Engineer: A glutamate sits on a helix of our target, a stress responsive protein from Eubacteriales, beside a patch of hydrophobic residues. The binder is an antibody Fv.

Target: MIKHVVCQKFADKQDAQQAAEMLRALVGVIPSLKSMEVGIDFLGSERSYDLVLIAEFENEEGLHAYDAHPAHGEVRKFIRAHRTGTVSVDFYC

Starting heavy (HC) and light (LC) chains: VH: EVQLVESGGDLVKPGGSLKLSCAASGFTFSSHWMSWVRQTPDKRLEWVATILRTGSYGYYPDTVKGRFTISRDNAKNTLYLQMSSLKSEDTAMYYCTRSIRTGRNYGGAMDYWGQGTSVTVSS VL: NIMMTQSPSSLAVSAGEKVTMNCKSSQSLINYGKGKYSLAWYQQKPGQSPKLLIYWASTRASGVPDRFTGSGSGTDFTLTISSVQTEDLAVYYCHQYLYFFSNTFGGGTKLEIK

Modelled complex:
């Protein structure tokens, strides 16, 4: 089992809401995506990001298939066009 | 009773602009994905645009991308389509549609359609 | 882009007869989360807007009579009317909605009553 955790930062916070809705729409559409949780930050501190996703995959092959999937590609296109920062951690669990 | 009422269809010249509106009632508008679908004179149906619940960005086929903008005002229960650089092939009946909600699945079937508003692009 | 092909383009039957029409997609319409296919059927009677008949390939929309049955899997889908009524005179469209950024309608099947 792999967890894929990504935090995104946006200049326009409405773009964080749009990204969250797009990410949630991937569940059931991408075969290798076992689960997806998406959160919007409420604290807004200096070190805070705006959005977090927590995705689960069976293995690295599943993570790579998710990354390459056309539906993820559409979400990635929006996020890259609007994000101001991103960080991630991928780990075995 | 769910109602979708389109307006703003008109006769325009090629290169012109037009803004369509769709007034929604009888349901929680902000909880649904909304779309525009047009029917051309040959009776074919063509998807034109979809907007998600948050309303900050729309999705389009290549045929209208860059020329049309879908938007929504959730406070006014209204969906919009701004059309620019209109061409003769944009001549159609334009329908406002609501996507059915089915749990976590999105972009579903269109369970309600308005009566349409007619757009004609002709010199 | 996902292409949708409907057949036949038109047909005519007598009231009470069984009607079958087909819809084919250029790729599988499976939704893995639902275990169902992202395909809908619409009925458009003369002078009216389209009305949803079937979604998820086989789920009947509310108020749709039992004589309308959707079936199929993968890329091949069928709408069946078990005993055609005179009010079923319409054009029938299939629609794929697999991805939120892509919607495609079939070209339609016109049903006439002799």

How do they meet?

Analyst: These structures and outcomes all come from modelling, with no experimental test. Numbering is sequential along each chain, and residues without HC or LC are the target's. That glutamate, E21, hydrogen-bonds to HC W33 and forms a salt bridge with HC R53. CDR-H2 also covers Q18, CDR-L1 meets the loop around G28, and CDR-L3 lies across M22, V29, A71 and V75.

Engineer: LC L98 only grazes V29. What does LC L98Y do?

Analyst: It is predicted to weaken binding greatly. No reliable pose emerges, so contacts cannot explain why tyrosine fares poorly in this background.

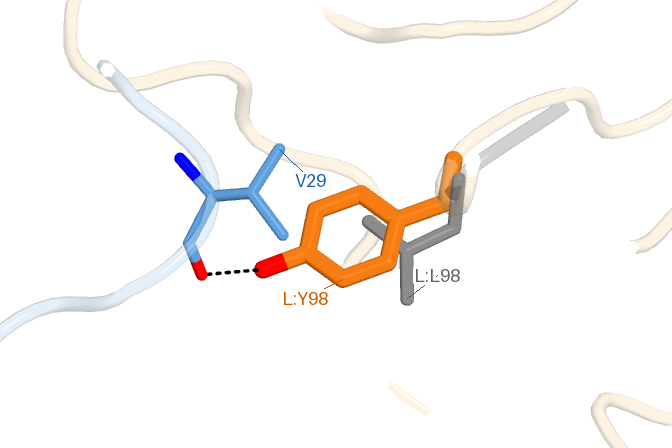
LC L98Y beside V29, with the old side chain gray, the new one orange and target residues blue. Only one of the repeated predictions is pictured each time, with dashes for its possible hydrogen bonds; the text counts only contacts that most of the models share.

Engineer: And LC G33A, where the CDR-L1 glycine brushes G28?

Analyst: Predicted affinity is higher, and this design becomes the parent, the best so far and the base for further substitutions. Alanine packs against V27, although HC Y106 loses A25. The added methyl probably supplies a small hydrophobic contact and may steady the loop.

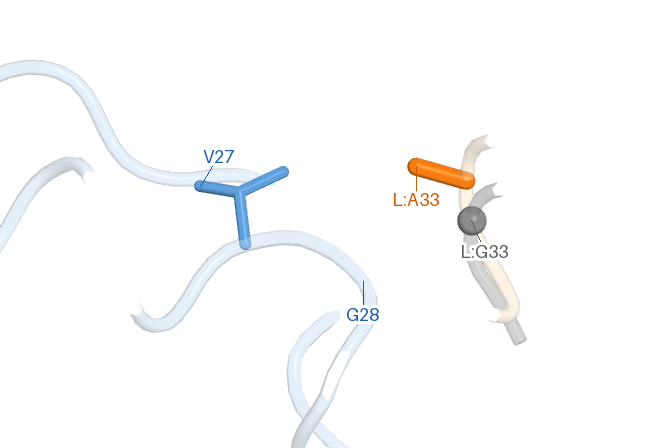
LC G33A with V27 and G28.

Engineer: LC I30 also has only a glancing contact with G28. How does LC I30L compare?

Analyst: It underperforms the parent in silico. Leucine touches G28 just as lightly, leaving the loss unexplained at the interface.

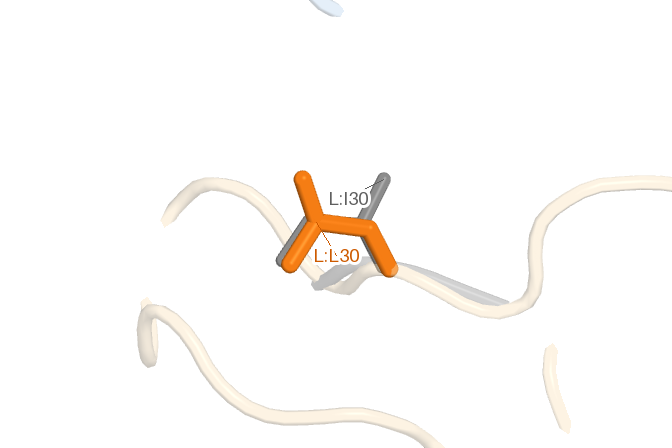
LC I30L, with no target residue close enough to draw.

Engineer: What about HC R53A + HC Y59R + LC F100Y? HC R53 bridges to E21 but lies near the like-charged R24. HC Y59 hydrogen-bonds to Q18 and rests on M22, while LC F100 contacts M22, A25 and V75.

Analyst: The calculation strongly disfavors the combination and yields no dependable pose. It removes a salt bridge and puts a charge and a hydroxyl by hydrophobic surface. Any of these could matter, but their effects cannot be separated.

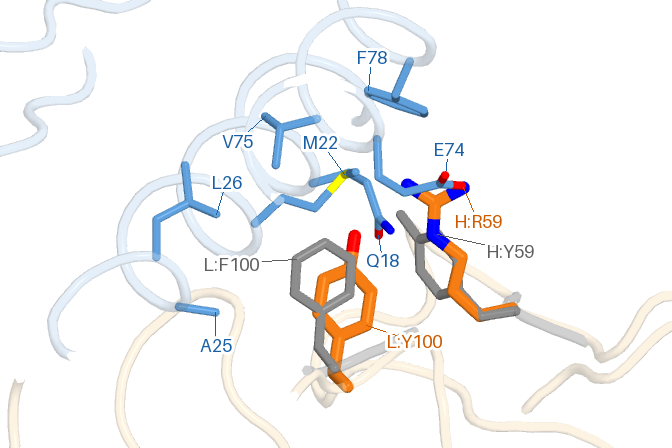
LC F100Y and HC Y59R overlaid on the parent's pose, with Q18, M22, A25, V75 and F78.

Engineer: Take LC F100E alone, replacing that ring on M22, A25 and V75.

Analyst: Predicted affinity is far lower, with no trustworthy pose. A carboxylate is costly to bury among nonpolar side chains, and nearby E74 may repel it.

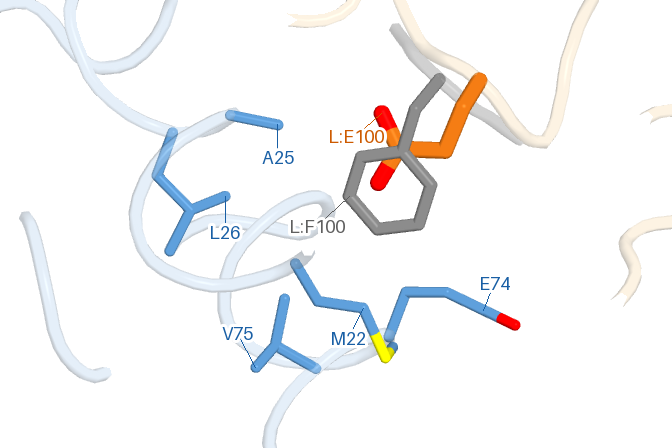
LC F100E overlaid on the parent's pose, with M22, A25, L26, E74 and V75.

Engineer: HC S56 hydrogen-bonds to Q18. What happens with HC S56H?

Analyst: It is predicted to be neutral, so the parent stays. Histidine packs on and hydrogen-bonds to Q14, with a backbone hydrogen bond to Q18. Meanwhile HC T54 loses its bond to Q18 and LC F100 loses A25, so gains and losses may cancel.

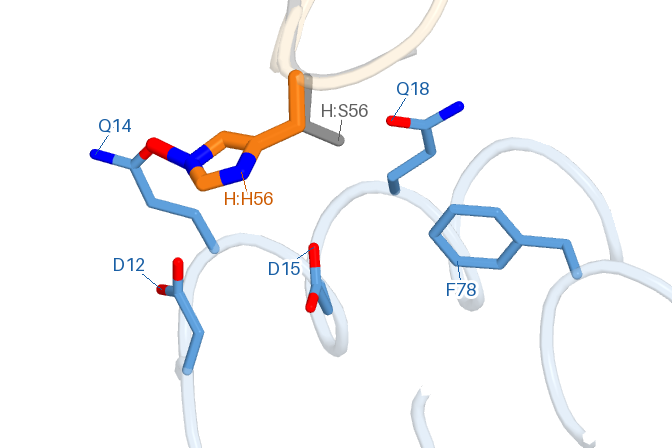
HC S56H with D12, Q14, D15, Q18 and F78.

Engineer: LC F101 lies against A71 and E74. How does LC F101I fare?

Analyst: It is predicted to be highly deleterious, and the complex cannot be placed with confidence. Isoleucine is hydrophobic too, but its shorter, branched shape probably cannot replace a flat ring against this helix.

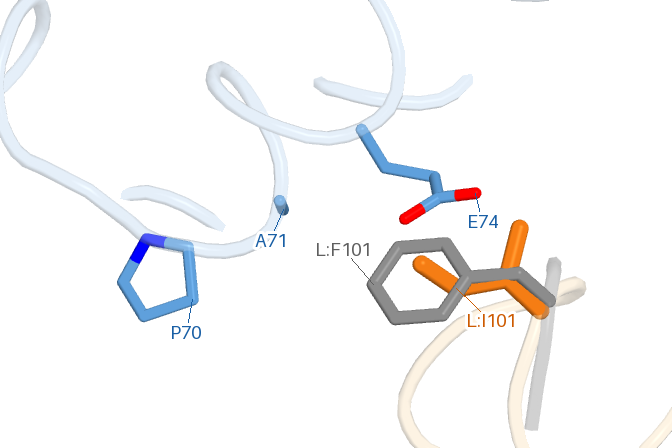
LC F101I overlaid on the parent's pose, with P70, A71 and E74.

Engineer: In CDR-H3, HC N105 just reaches V27. What about HC N105I?

Analyst: The calculation disfavors it. Isoleucine makes no lasting target contact, though HC Y57 gains H82 and HC Y106 regains A25. The new hydrophobic group may simply be left without a partner.

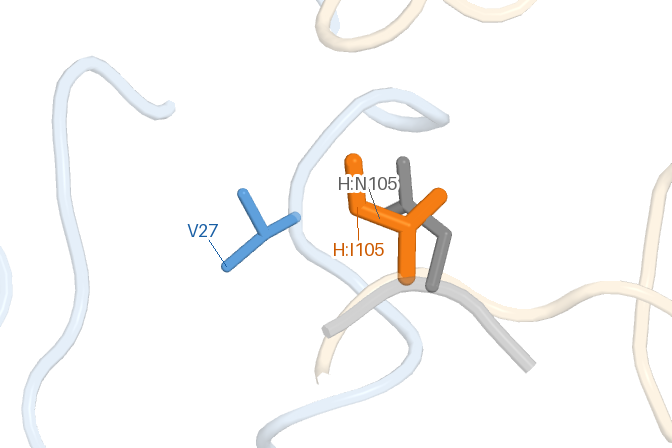
HC N105I with V27.

Engineer: What does HC S56D make of the serine's hydrogen bond to Q18?

Analyst: Predicted affinity is lower. Aspartate holds no steady contact, and HC T54 loses its hydrogen bonds to Q18 and E21, although HC Y57 picks up H82. Repulsion from nearby D15 is a plausible cause.

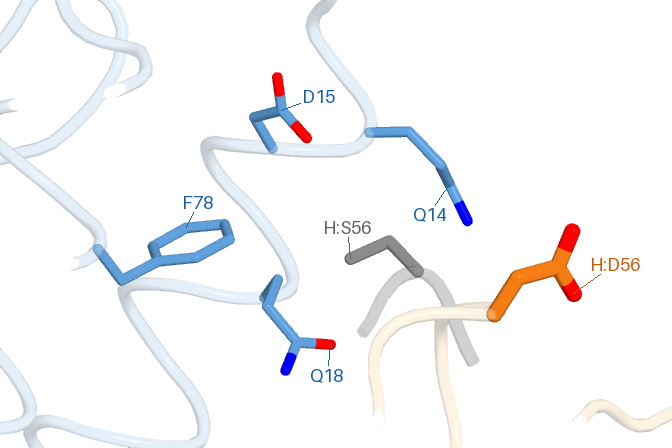
HC S56D with Q14, D15, Q18 and F78.

Engineer: And HC S56G, removing that serine's side chain altogether?

Analyst: It performs about like the parent in silico and is not carried forward. Glycine hardly touches Q18, suggesting that the serine's hydrogen bond is dispensable and that aspartate's problem is the charge it adds.

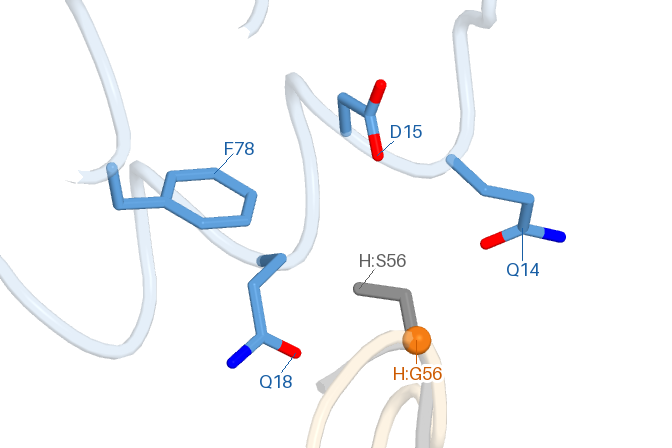
HC S56G with Q14, D15, Q18 and F78.

Engineer: HC T54 packs against Q17 and hydrogen-bonds to Q18, with a backbone bond to E21. What does HC T54V give?

Analyst: It is predicted to strengthen binding and becomes the parent. Valine packs against Q14, Q17 and Q18, with backbone hydrogen bonds to Q14 and E21. HC L52 also gains M22, and HC S56 a backbone bond to Q18. Swapping hydroxyl for methyl probably seats the loop more closely against the glutamines' aliphatic stems.

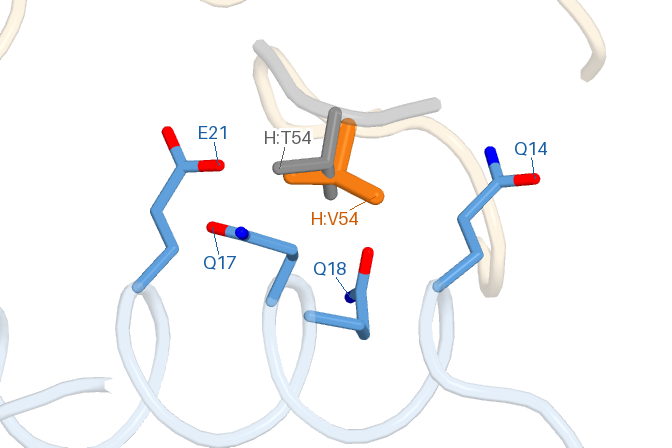
HC T54V with Q14, Q17, Q18 and E21.

Engineer: LC N31 rests on G28. How about LC N31L?

Analyst: It underperforms in silico. Leucine keeps G28 and adds V29, so the contacts do not account for the result. Asparagine's polar group may help shape CDR-L1.

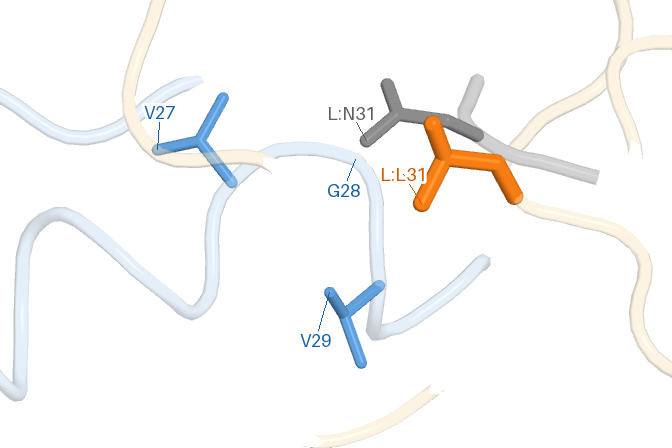
LC N31L with V27, G28 and V29.

Engineer: LC Y99 spans V29, H69 and A71. What follows from LC Y99E?

Analyst: It is predicted to weaken binding. Glutamate retains only V29, while HC Y57 gains packing on Q18. The ring's breadth is probably what links the V29 loop to H69 and A71.

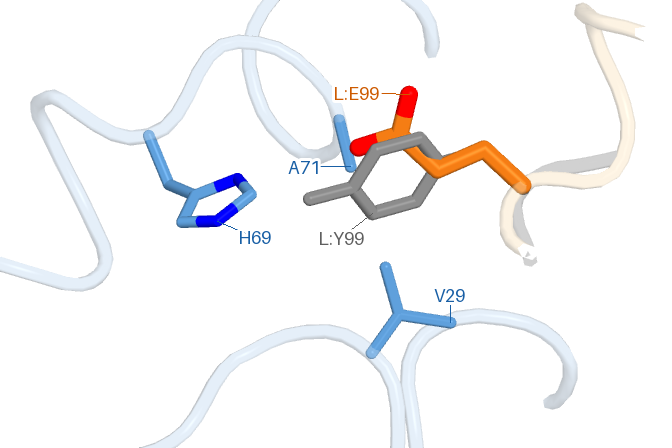
LC Y99E with V29, H69 and A71.

Engineer: Consider HC R53K + HC Y106I + LC L98Y. In this parent, HC R53 meets E21 through packing, a backbone hydrogen bond and the salt bridge. HC Y106 has no stable contact, and LC L98 packs against V29.

Analyst: The combination is predicted to be beneficial and becomes the parent. Lysine keeps the packing and backbone bond to E21 without the salt bridge, isoleucine has no stable contact either, and tyrosine sits on V29. Nothing there explains the gain, and no single substitution can be credited. LC L98Y was strongly disfavored alone in the starting design, so its effect apparently depends on the surrounding sequence.

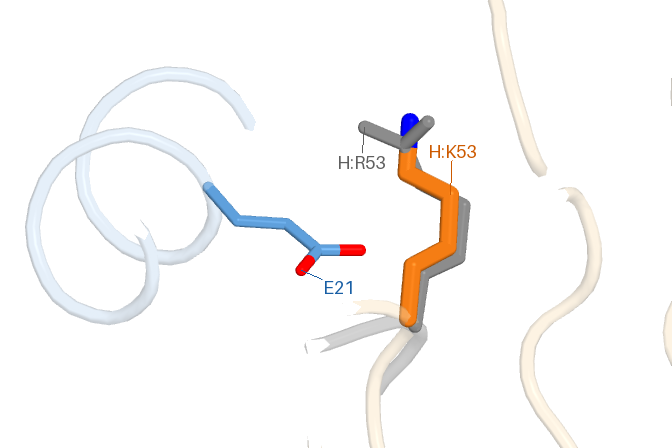
HC R53K with E21.

Engineer: What about LC F101M, in place of the ring on A71 and E74?

Analyst: Predicted affinity is lower. Methionine keeps E74 but loses A71, and LC Y99 loses H69. HC Y57 gains packing on Q18 and LC Y98 a hydrogen bond to the V29 backbone, evidently without compensating. Together with isoleucine's result, this suggests the position needs a ring's shape as well as hydrophobicity.

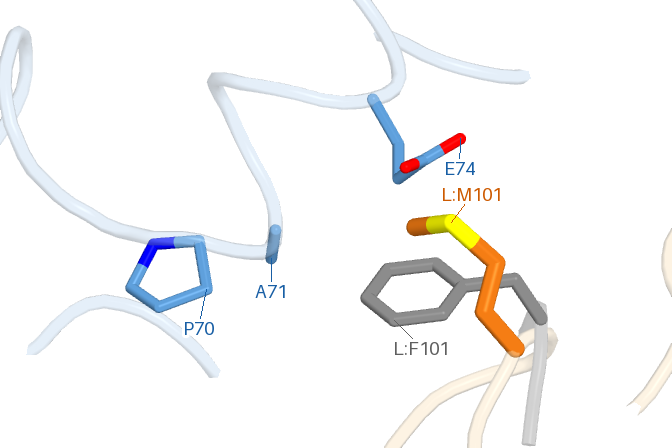
LC F101M with P70, A71 and E74.

Engineer: Which design is best overall?

Analyst: The one carrying HC R53K + HC T54V + HC Y106I + LC G33A + LC L98Y. Its predicted affinity is far higher than the starting design's, with moderate confidence in the modelled interface.

Its sequences are: VH: EVQLVESGGDLVKPGGSLKLSCAASGFTFSSHWMSWVRQTPDKRLEWVATILKVGSYGYYPDTVKGRFTISRDNAKNTLYLQMSSLKSEDTAMYYCTRSIRTGRNIGGAMDYWGQGTSVTVSS VL: NIMMTQSPSSLAVSAGEKVTMNCKSSQSLINYAKGKYSLAWYQQKPGQSPKLLIYWASTRASGVPDRFTGSGSGTDFTLTISSVQTEDLAVYYCHQYYYFFSNTFGGGTKLEIK

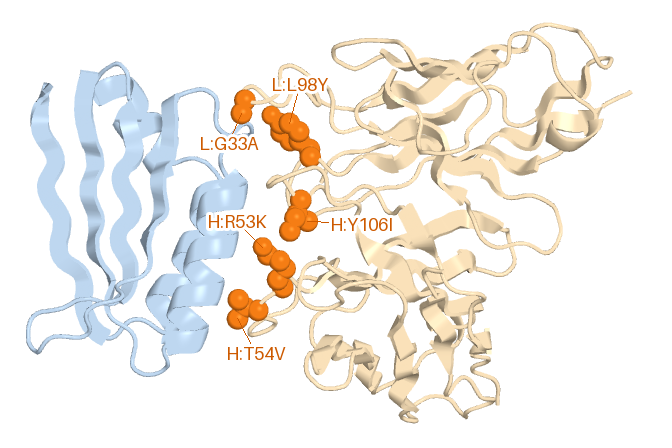
The final complex, with the target pale blue, the binder pale orange and side chains that differ from the start as orange spheres.

Engineer: So what does this target want from a binder?

Analyst: The predictions favor an aromatic CDR-L3: LC Y99 across V29, H69 and A71, LC F100 on M22, A25 and V75, and LC F101 against A71 and E74. They also favor small nonpolar side chains where these can pack, as LC A33 does on V27 and HC V54 on Q14, Q17 and Q18.

The best design holds E21 through hydrogen bonds from HC W33 and the CDR-H2 backbone, so the salt bridge appears optional. LC Y32 keeps its backbone bond to G28 and HC Y57 covers F78, though neither is varied here. HC position 56 tolerates serine, histidine or glycine.

The calculations argue against acidic residues at HC 56, LC 99 and LC 100, against aliphatic replacements for LC F101, and against leucine at LC 30. Extra hydrophobicity alone is no guide, since leucine at LC 31 and isoleucine at HC 105 both lower predicted affinity.